# Design review of a minibinder against a DUF86 protein

An arginine projects from a helix of the target, a DUF86 domain-containing protein from a Flavobacteriales bacterium, beside a patch of exposed aromatic side chains. Two helices of a 94-residue minibinder, and the loop between them, were modelled across this site.

Target sequence: MERLEGFYADILRAIELIEDFLAQGHIDSFEAYTKHAMVRSAVERQLGIIGEAVNQIRKLDPAHPIPEADRIVQFRNRLIHSYDTIDDTFVWPIIQKHLHVLKATIRRALGQ

Starting binder: MTEKELEEMKEVVKEVLKEAGMSDESVEKFLKVVSRLYKKAEKNEDLSDMKIMLSLVLEVFKDIKDEEIKKKQAKNIAKFLKYIEKKLEEEEKQ

Predicted complex (target, then binder):
Amino acid sequence: MERLEGFYADILRAIELIEDFLAQGHIDSFEAYTKHAMVRSAVERQLGIIGEAVNQIRKLDPAHPIPEADRIVQFRNRLIHSYDTIDDTFVWPIIQKHLHVLKATIRRALGQ
Amino acid sequence: MTEKELEEMKEVVKEVLKEAGMSDESVEKFLKVVSRLYKKAEKNEDLSDMKIMLSLVLEVFKDIKDEEIKKKQAKNIAKFLKYIEKKLEEEEKQ
Repeated sequence: MERLEGFYADILRAIELIEDFLAQGHIDSFEAYTKHAMVRSAVERQLGIIGEAVNQIRKLDPAHPIPEADRIVQFRNRLIHSYDTIDDTFVWPIIQKHLHVLKATIRRALGQ
Repeated sequence: MTEKELEEMKEVVKEVLKEAGMSDESVEKFLKVVSRLYKKAEKNEDLSDMKIMLSLVLEVFKDIKDEEIKKKQAKNIAKFLKYIEKKLEEEEKQ
């Protein structure tokens, strides 16, 4: 198994866990996301895993960027480290806007 | 971005700032901050990211029904607007 393919698989698994956490918590709105601290914590962990895998892919294959992954990782990092004046619930609109496109991109990269 | 889209965003920003308890004078100040952000974001990647994030959080804010959550998020967005103002000032000093 190539290391690059392993990192793509890590991203897909993390996306699927995020989807599962939101479904199991019945999280279909910003208000529900705001109220569910365990789901928020679990989602943030998976976004961290995605960010690390994206960094490894960028090192191994700098000629083939993943723009949607970069968008999610960049916004999440800014939310945590730069925009510390807005709370972590605003990860919700980032996920709603970008996660499905990222999933499709990763599945295509894995030949699925 | 059209002028109409910017004016629509400013109306949500007014709502946010009044919910956060800000004076009319502060509201007017931050509406100018939003205009400055939109003008400067074309040539600055950090400001463009802030513009995109602001747009996302304002879109969510419009749909909040729980008043306690709405007030909390209005205060958070007001703090983000202060952060944006600071970054615009830093950019303009260069």

That arginine, target R78, initially formed salt bridges with D46 and D49 on binder helix 3. The binder's loop met target E31, and helix 4 ran past target F90, D87 and Y83. All structures and outcomes here were computed rather than measured, with each substitution's effect inferred from the predicted interface. Each candidate was compared with the parent sequence, the best design up to that point.

1. Q73→A, in helix 4, left the prediction essentially level and was not kept. Glutamine had rested against target F30 and F90, which alanine scarcely reached, suggesting that this packing was dispensable.

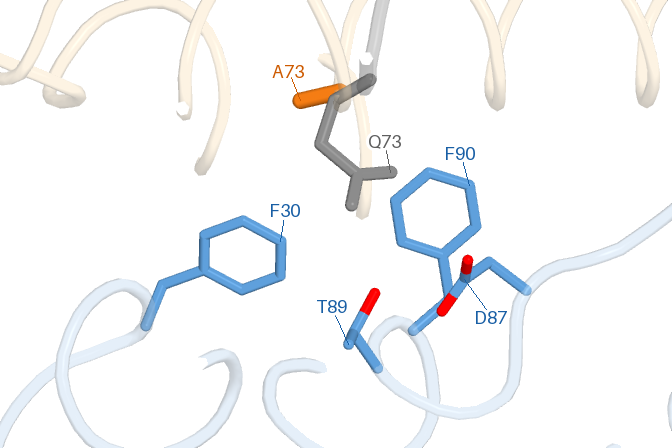
Q73→A near target F30, D87, T89 and F90, with the old side chain gray, the new one orange and target residues blue. Only one of the repeated predictions is pictured each time, with dashes for its possible hydrogen bonds; a bond that most other predictions lack is treated as absent in the text.

2. N76→S, in helix 4, came out ahead in the prediction and was carried forward. Serine kept the hydrogen bond to target D87 and packed against D87 and F90 instead of I86. The shorter polar side chain probably allowed a closer fit while still satisfying the carboxylate.

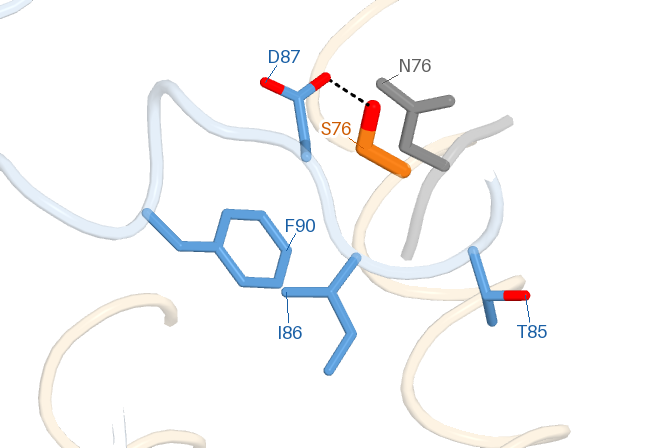
N76→S beside target I86, D87 and F90.

3. D46→E + V57→A, both in helix 3, was computed to be favorable and entered the parent sequence. Glutamate lay against target R78, where aspartate had made a salt bridge and a backbone hydrogen bond. Alanine, like valine, touched target F90. Longer reach at 46 or less crowding at 57 could explain the gain, but neither was tested alone.

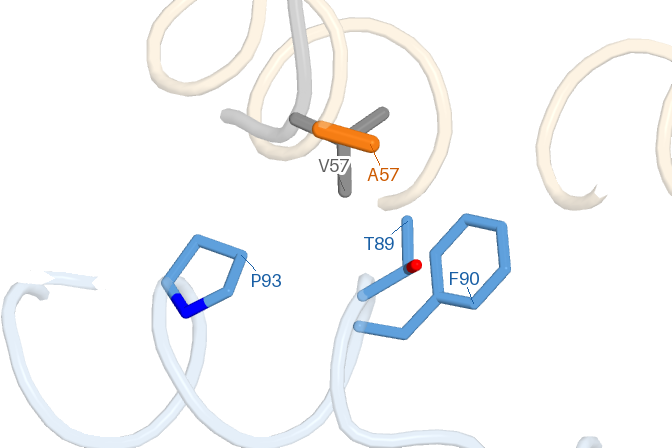
V57→A near target T89, F90 and P93.

4. E59→F + I64→N + K72→S + I77→L came out far behind, with no reliable placement on the target. In the parent sequence, loop residue I64 had covered target F30 and E31, and K72 had bonded to target T34 and D88. Binder E59 and I77 had made little or no contact. Losing a hydrophobic contact and a charge pair was a plausible cause.

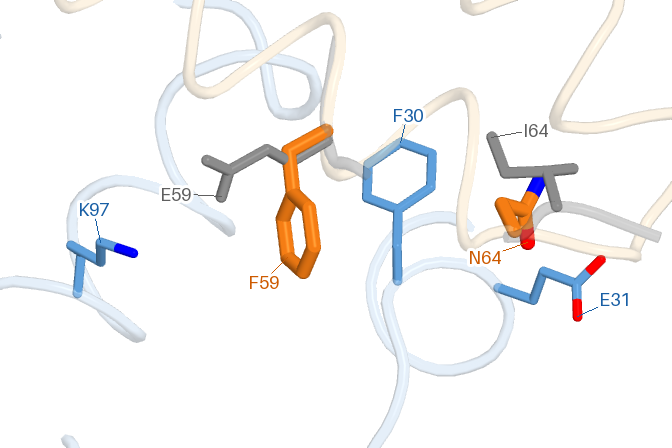
I64→N and E59→F laid onto the earlier design's pose, near target F30, E31 and K97.

5. I64→V + K72→R came out ahead, and both substitutions were retained. Valine in the loop still touched target E31 but no longer F30. Arginine in helix 4 preserved lysine's hydrogen bond to target T34 and salbridge-forming contact with D88. Its broader charged group may have served both partners better, although the contacts showed no clear gain.

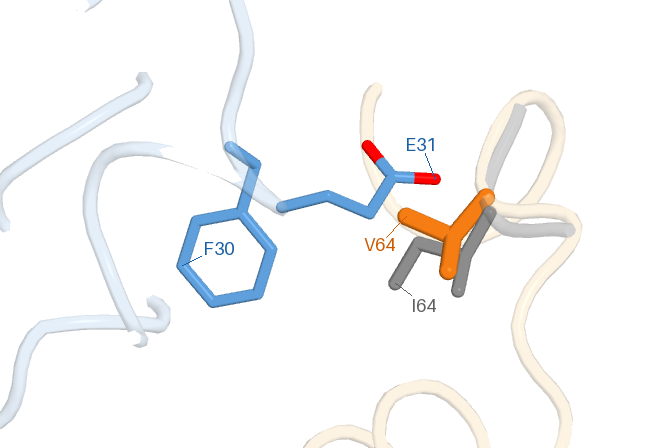
I64→V beside target F30 and E31.

6. K18→E + E67→P made no appreciable difference to the prediction and was dropped. Neither position, in helices 1 and 4 respectively, held a lasting target contact before or after.

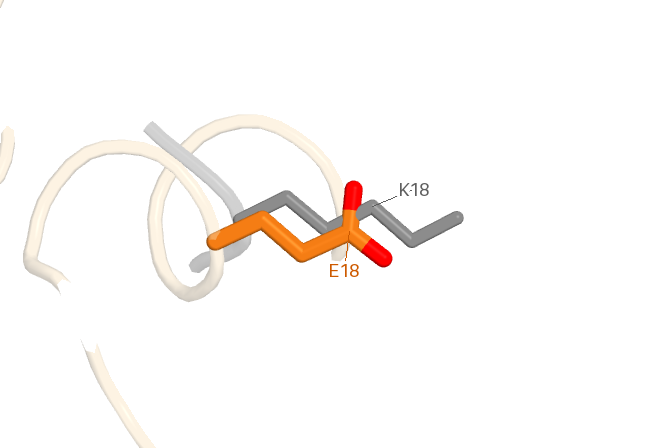
K18→E, with no target residue close enough to draw.

7. K51→L + Q73→V + S76→N + K79→G was computed to be unfavorable. Valine kept target F30 but lost T89, glycine gave up lysine's packing against target Y83, and position 51 stayed out of contact. Asparagine hydrogen-bonded to target D87 and T89 but lacked serine's backbone bond to target Y83. Reversing the earlier gain at 76 probably contributed.

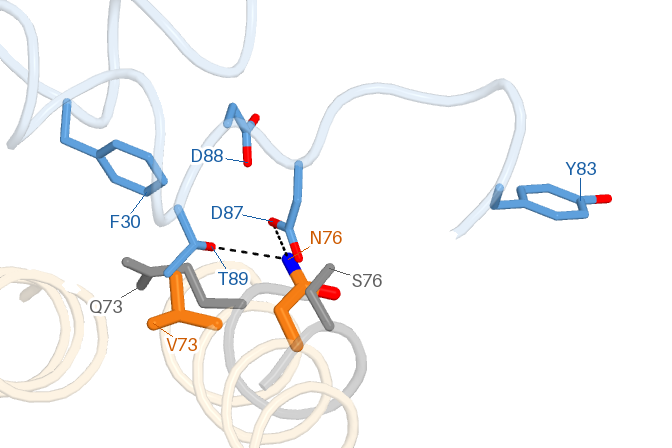
S76→N and Q73→V among target F30, Y83, D87 and T89.

8. With K65→E + I69→N, the candidate fell far behind, and no dependable complex was predicted. Binder K65 had made a backbone hydrogen bond to target E31, while I69 had nestled against target F30, E31 and T34. An acid near E31, a polar group in that packed position, or both may have disrupted this end of the interface.

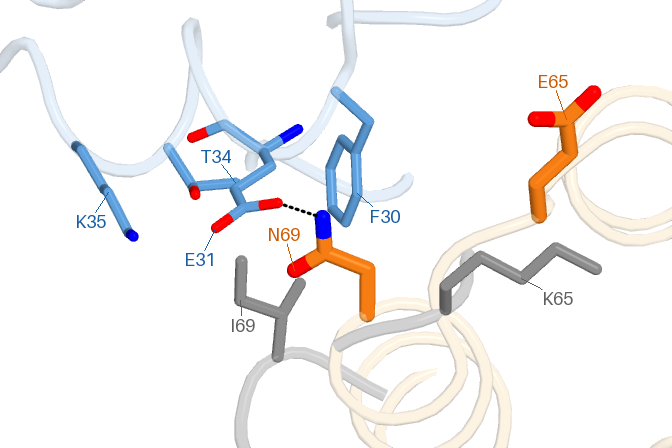
I69→N and K65→E near target F30, E31, T34 and K35.

9. E46→D + A57→E + S76→A + K79→R came out behind. Aspartate kept the salt bridge that E46 now made with target R78 but lost the packing. Alanine removed the hydrogen bond to target D87, and glutamate brought a charge against target F90. These possible costs apparently outweighed a new salt bridge from binder R79 to target D87.

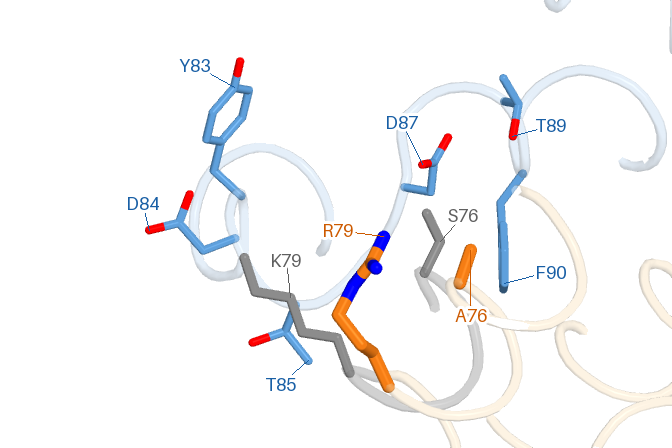
S76→A and K79→R near target Y83, D87, T89 and F90.

10. D49→G + I52→A + D63→E + R72→Q was computed to be strongly unfavorable. The binder lost the salt bridges from 49 to target R78 and from 72 to target D88, plus the hydrogen bond to target T34. Glycine and alanine only grazed target F75, and position 63 remained out of contact. With both ends of the interface affected, no single loss could be blamed.

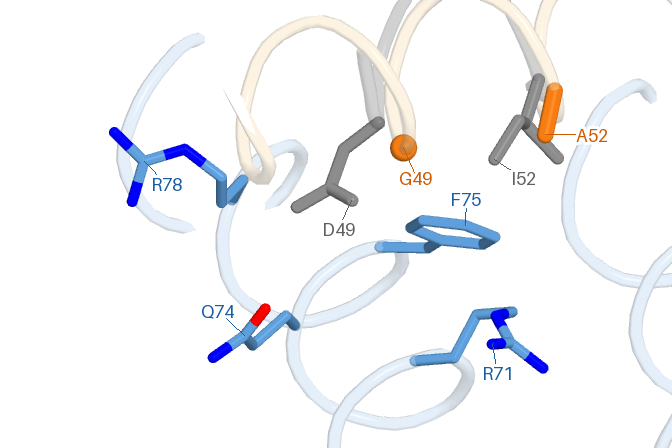
D49→G and I52→A facing target R71, Q74, F75 and R78.

11. I52→L + Y83→F finished about even with the parent sequence, which stayed in place. Leucine left target F75 and only brushed R71 and H98, while phenylalanine in helix 4 made less contact with target S82. Neither original contact appeared essential.

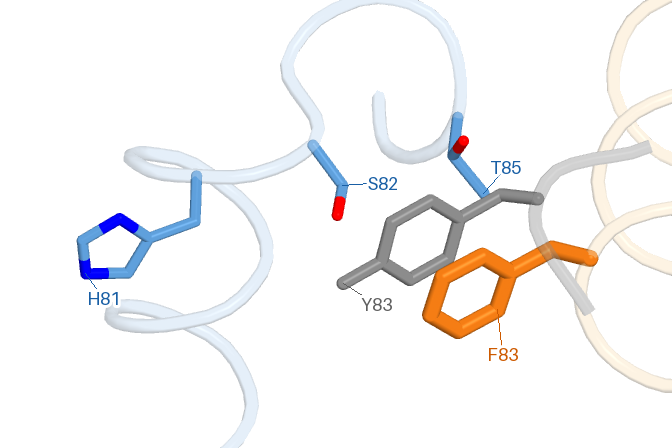
Binder Y83→F near target H81, S82 and T85.

12. L56→G, in helix 3, was computed to be roughly neutral and was not adopted. Leucine had packed against target P93, I94 and K97, whereas glycine hardly reached P93. New contacts may have compensated, including a salt bridge from binder E59 to target K97 and packing of binder M53 against target F90.

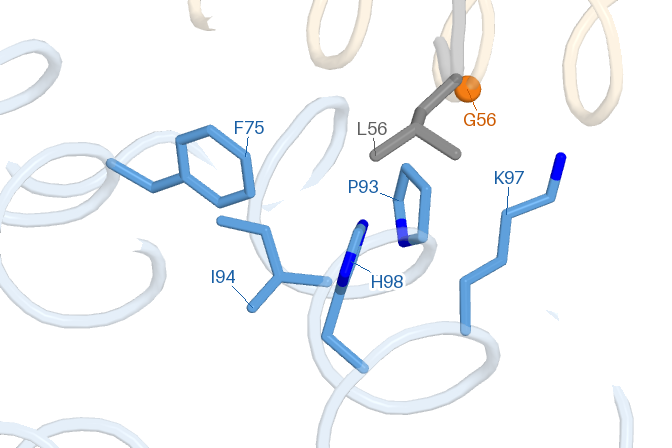
L56→G opposite target P93, I94 and K97.

13. D63→S + D66→H left the prediction much the same and was set aside. Position 63 had no persistent target partner, and either side chain at loop position 66 only skimmed target E31.

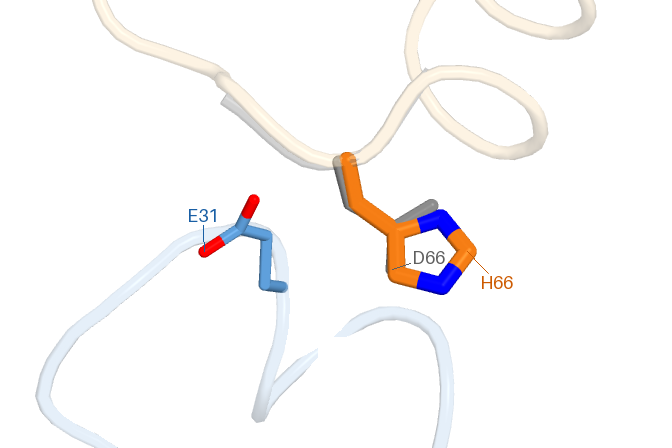
D66→H beside target E31.

14. A57→L + K65→E came out far behind, and the binder shifted on the target. Leucine reached target I86 as well as F90, but the loop lost its bond from 65 to target E31, and binder E46 parted from target R78. Bulk at 57 may have displaced helix 3. Charge repulsion was also plausible, since both candidates carrying K65→E fared very poorly.

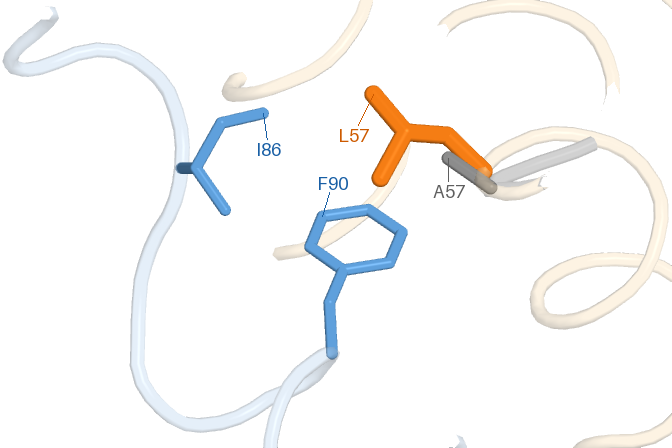
A57→L near target I86 and F90, with the old binder laid onto the new pose.

15. For E46→A + I52→L + S76→D + I77→K, the computed result was strongly unfavorable, with no trustworthy binding arrangement. Judging from the parent sequence, alanine removed a partner of target R78, aspartate put an acid beside target D87, and lysine replaced hydrophobic packing against target T89. I52→L, tolerated earlier, seemed the least likely cause.

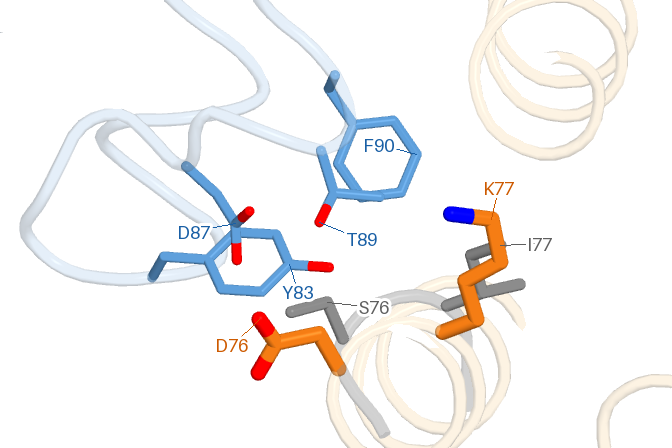
S76→D and I77→K laid onto the earlier design's pose, near target Y83, D87, T89 and F90.

16. K29→R + M50→L + L56→G + Q73→V came out ahead and became the parent sequence. Leucine packed against target R78, where methionine had made no lasting contact. Glycine again coincided with a salt bridge from binder E59 to target K97, valine retained target F30, and R29 in helix 2 stayed off the interface. The added packing at 50 may have helped, since L56→G alone had been neutral, but it was not isolated.

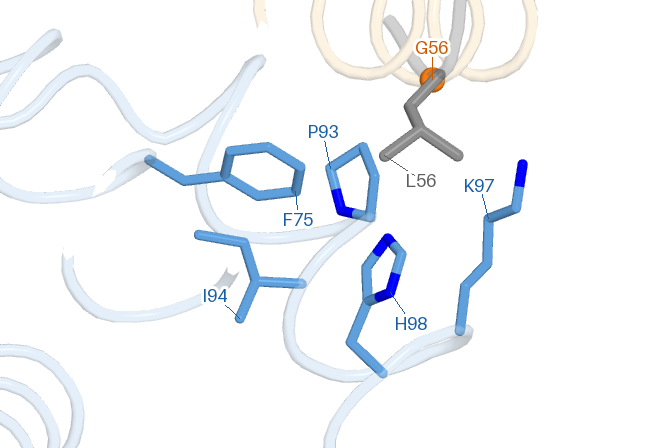
L56→G near target F75, P93, I94 and K97.

17. K65→R + Y83→L was computed to change little and was not kept. Arginine preserved the loop's positive charge and backbone hydrogen bond to target E31. Leucine only grazed target S82, again suggesting that binder position 83 contributed little.

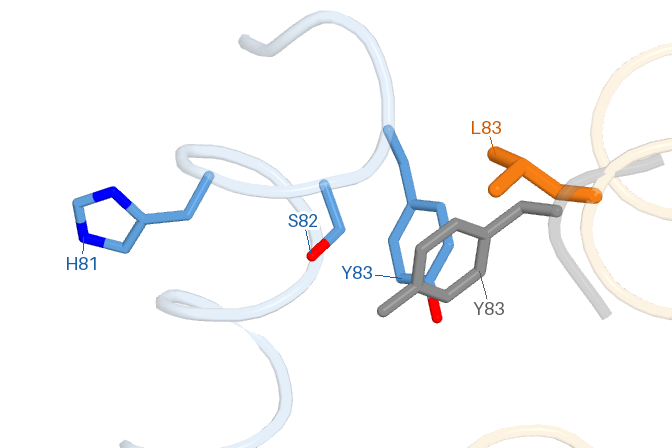
Binder Y83→L beside target H81, S82 and Y83.

Candidate 16 was the best overall, far ahead of the starting binder and with a confidently predicted interface. It carried K29→R + D46→E + M50→L + L56→G + V57→A + I64→V + K72→R + Q73→V + N76→S.

Final binder: MTEKELEEMKEVVKEVLKEAGMSDESVERFLKVVSRLYKKAEKNEELSDLKIMLSGALEVFKDVKDEEIKKRVAKSIAKFLKYIEKKLEEEEKQ

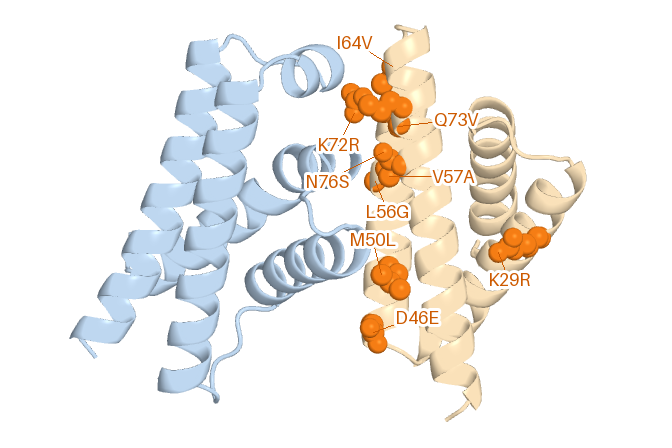
The final complex, with the target pale blue, the binder pale orange and side chains that differ from the start as orange spheres.

On helix 3, the predictions favored acids at 46 and 49 and leucine at 50 around target R78, with a small residue at 57 against target F90. In the loop and helix 4, they favored a basic residue at 65 near target E31, hydrophobic side chains at 64 and 69 over target F30, and arginine at 72 for target T34 and D88. Most of these preferences came from grouped substitutions. Only serine at 76, a small hydrogen-bond donor to target D87, was shown to help on its own. Binder M53, V60 and F80 covered the target's aromatic patch but were never varied, while 52, 56, 73 and 83 tolerated change.

The predictions disfavored candidates that put acids at 65 or 76 near the target's carboxylates, added bulk or charge at 57, made 64 or 69 polar, or removed the salt bridges from 49 and 72.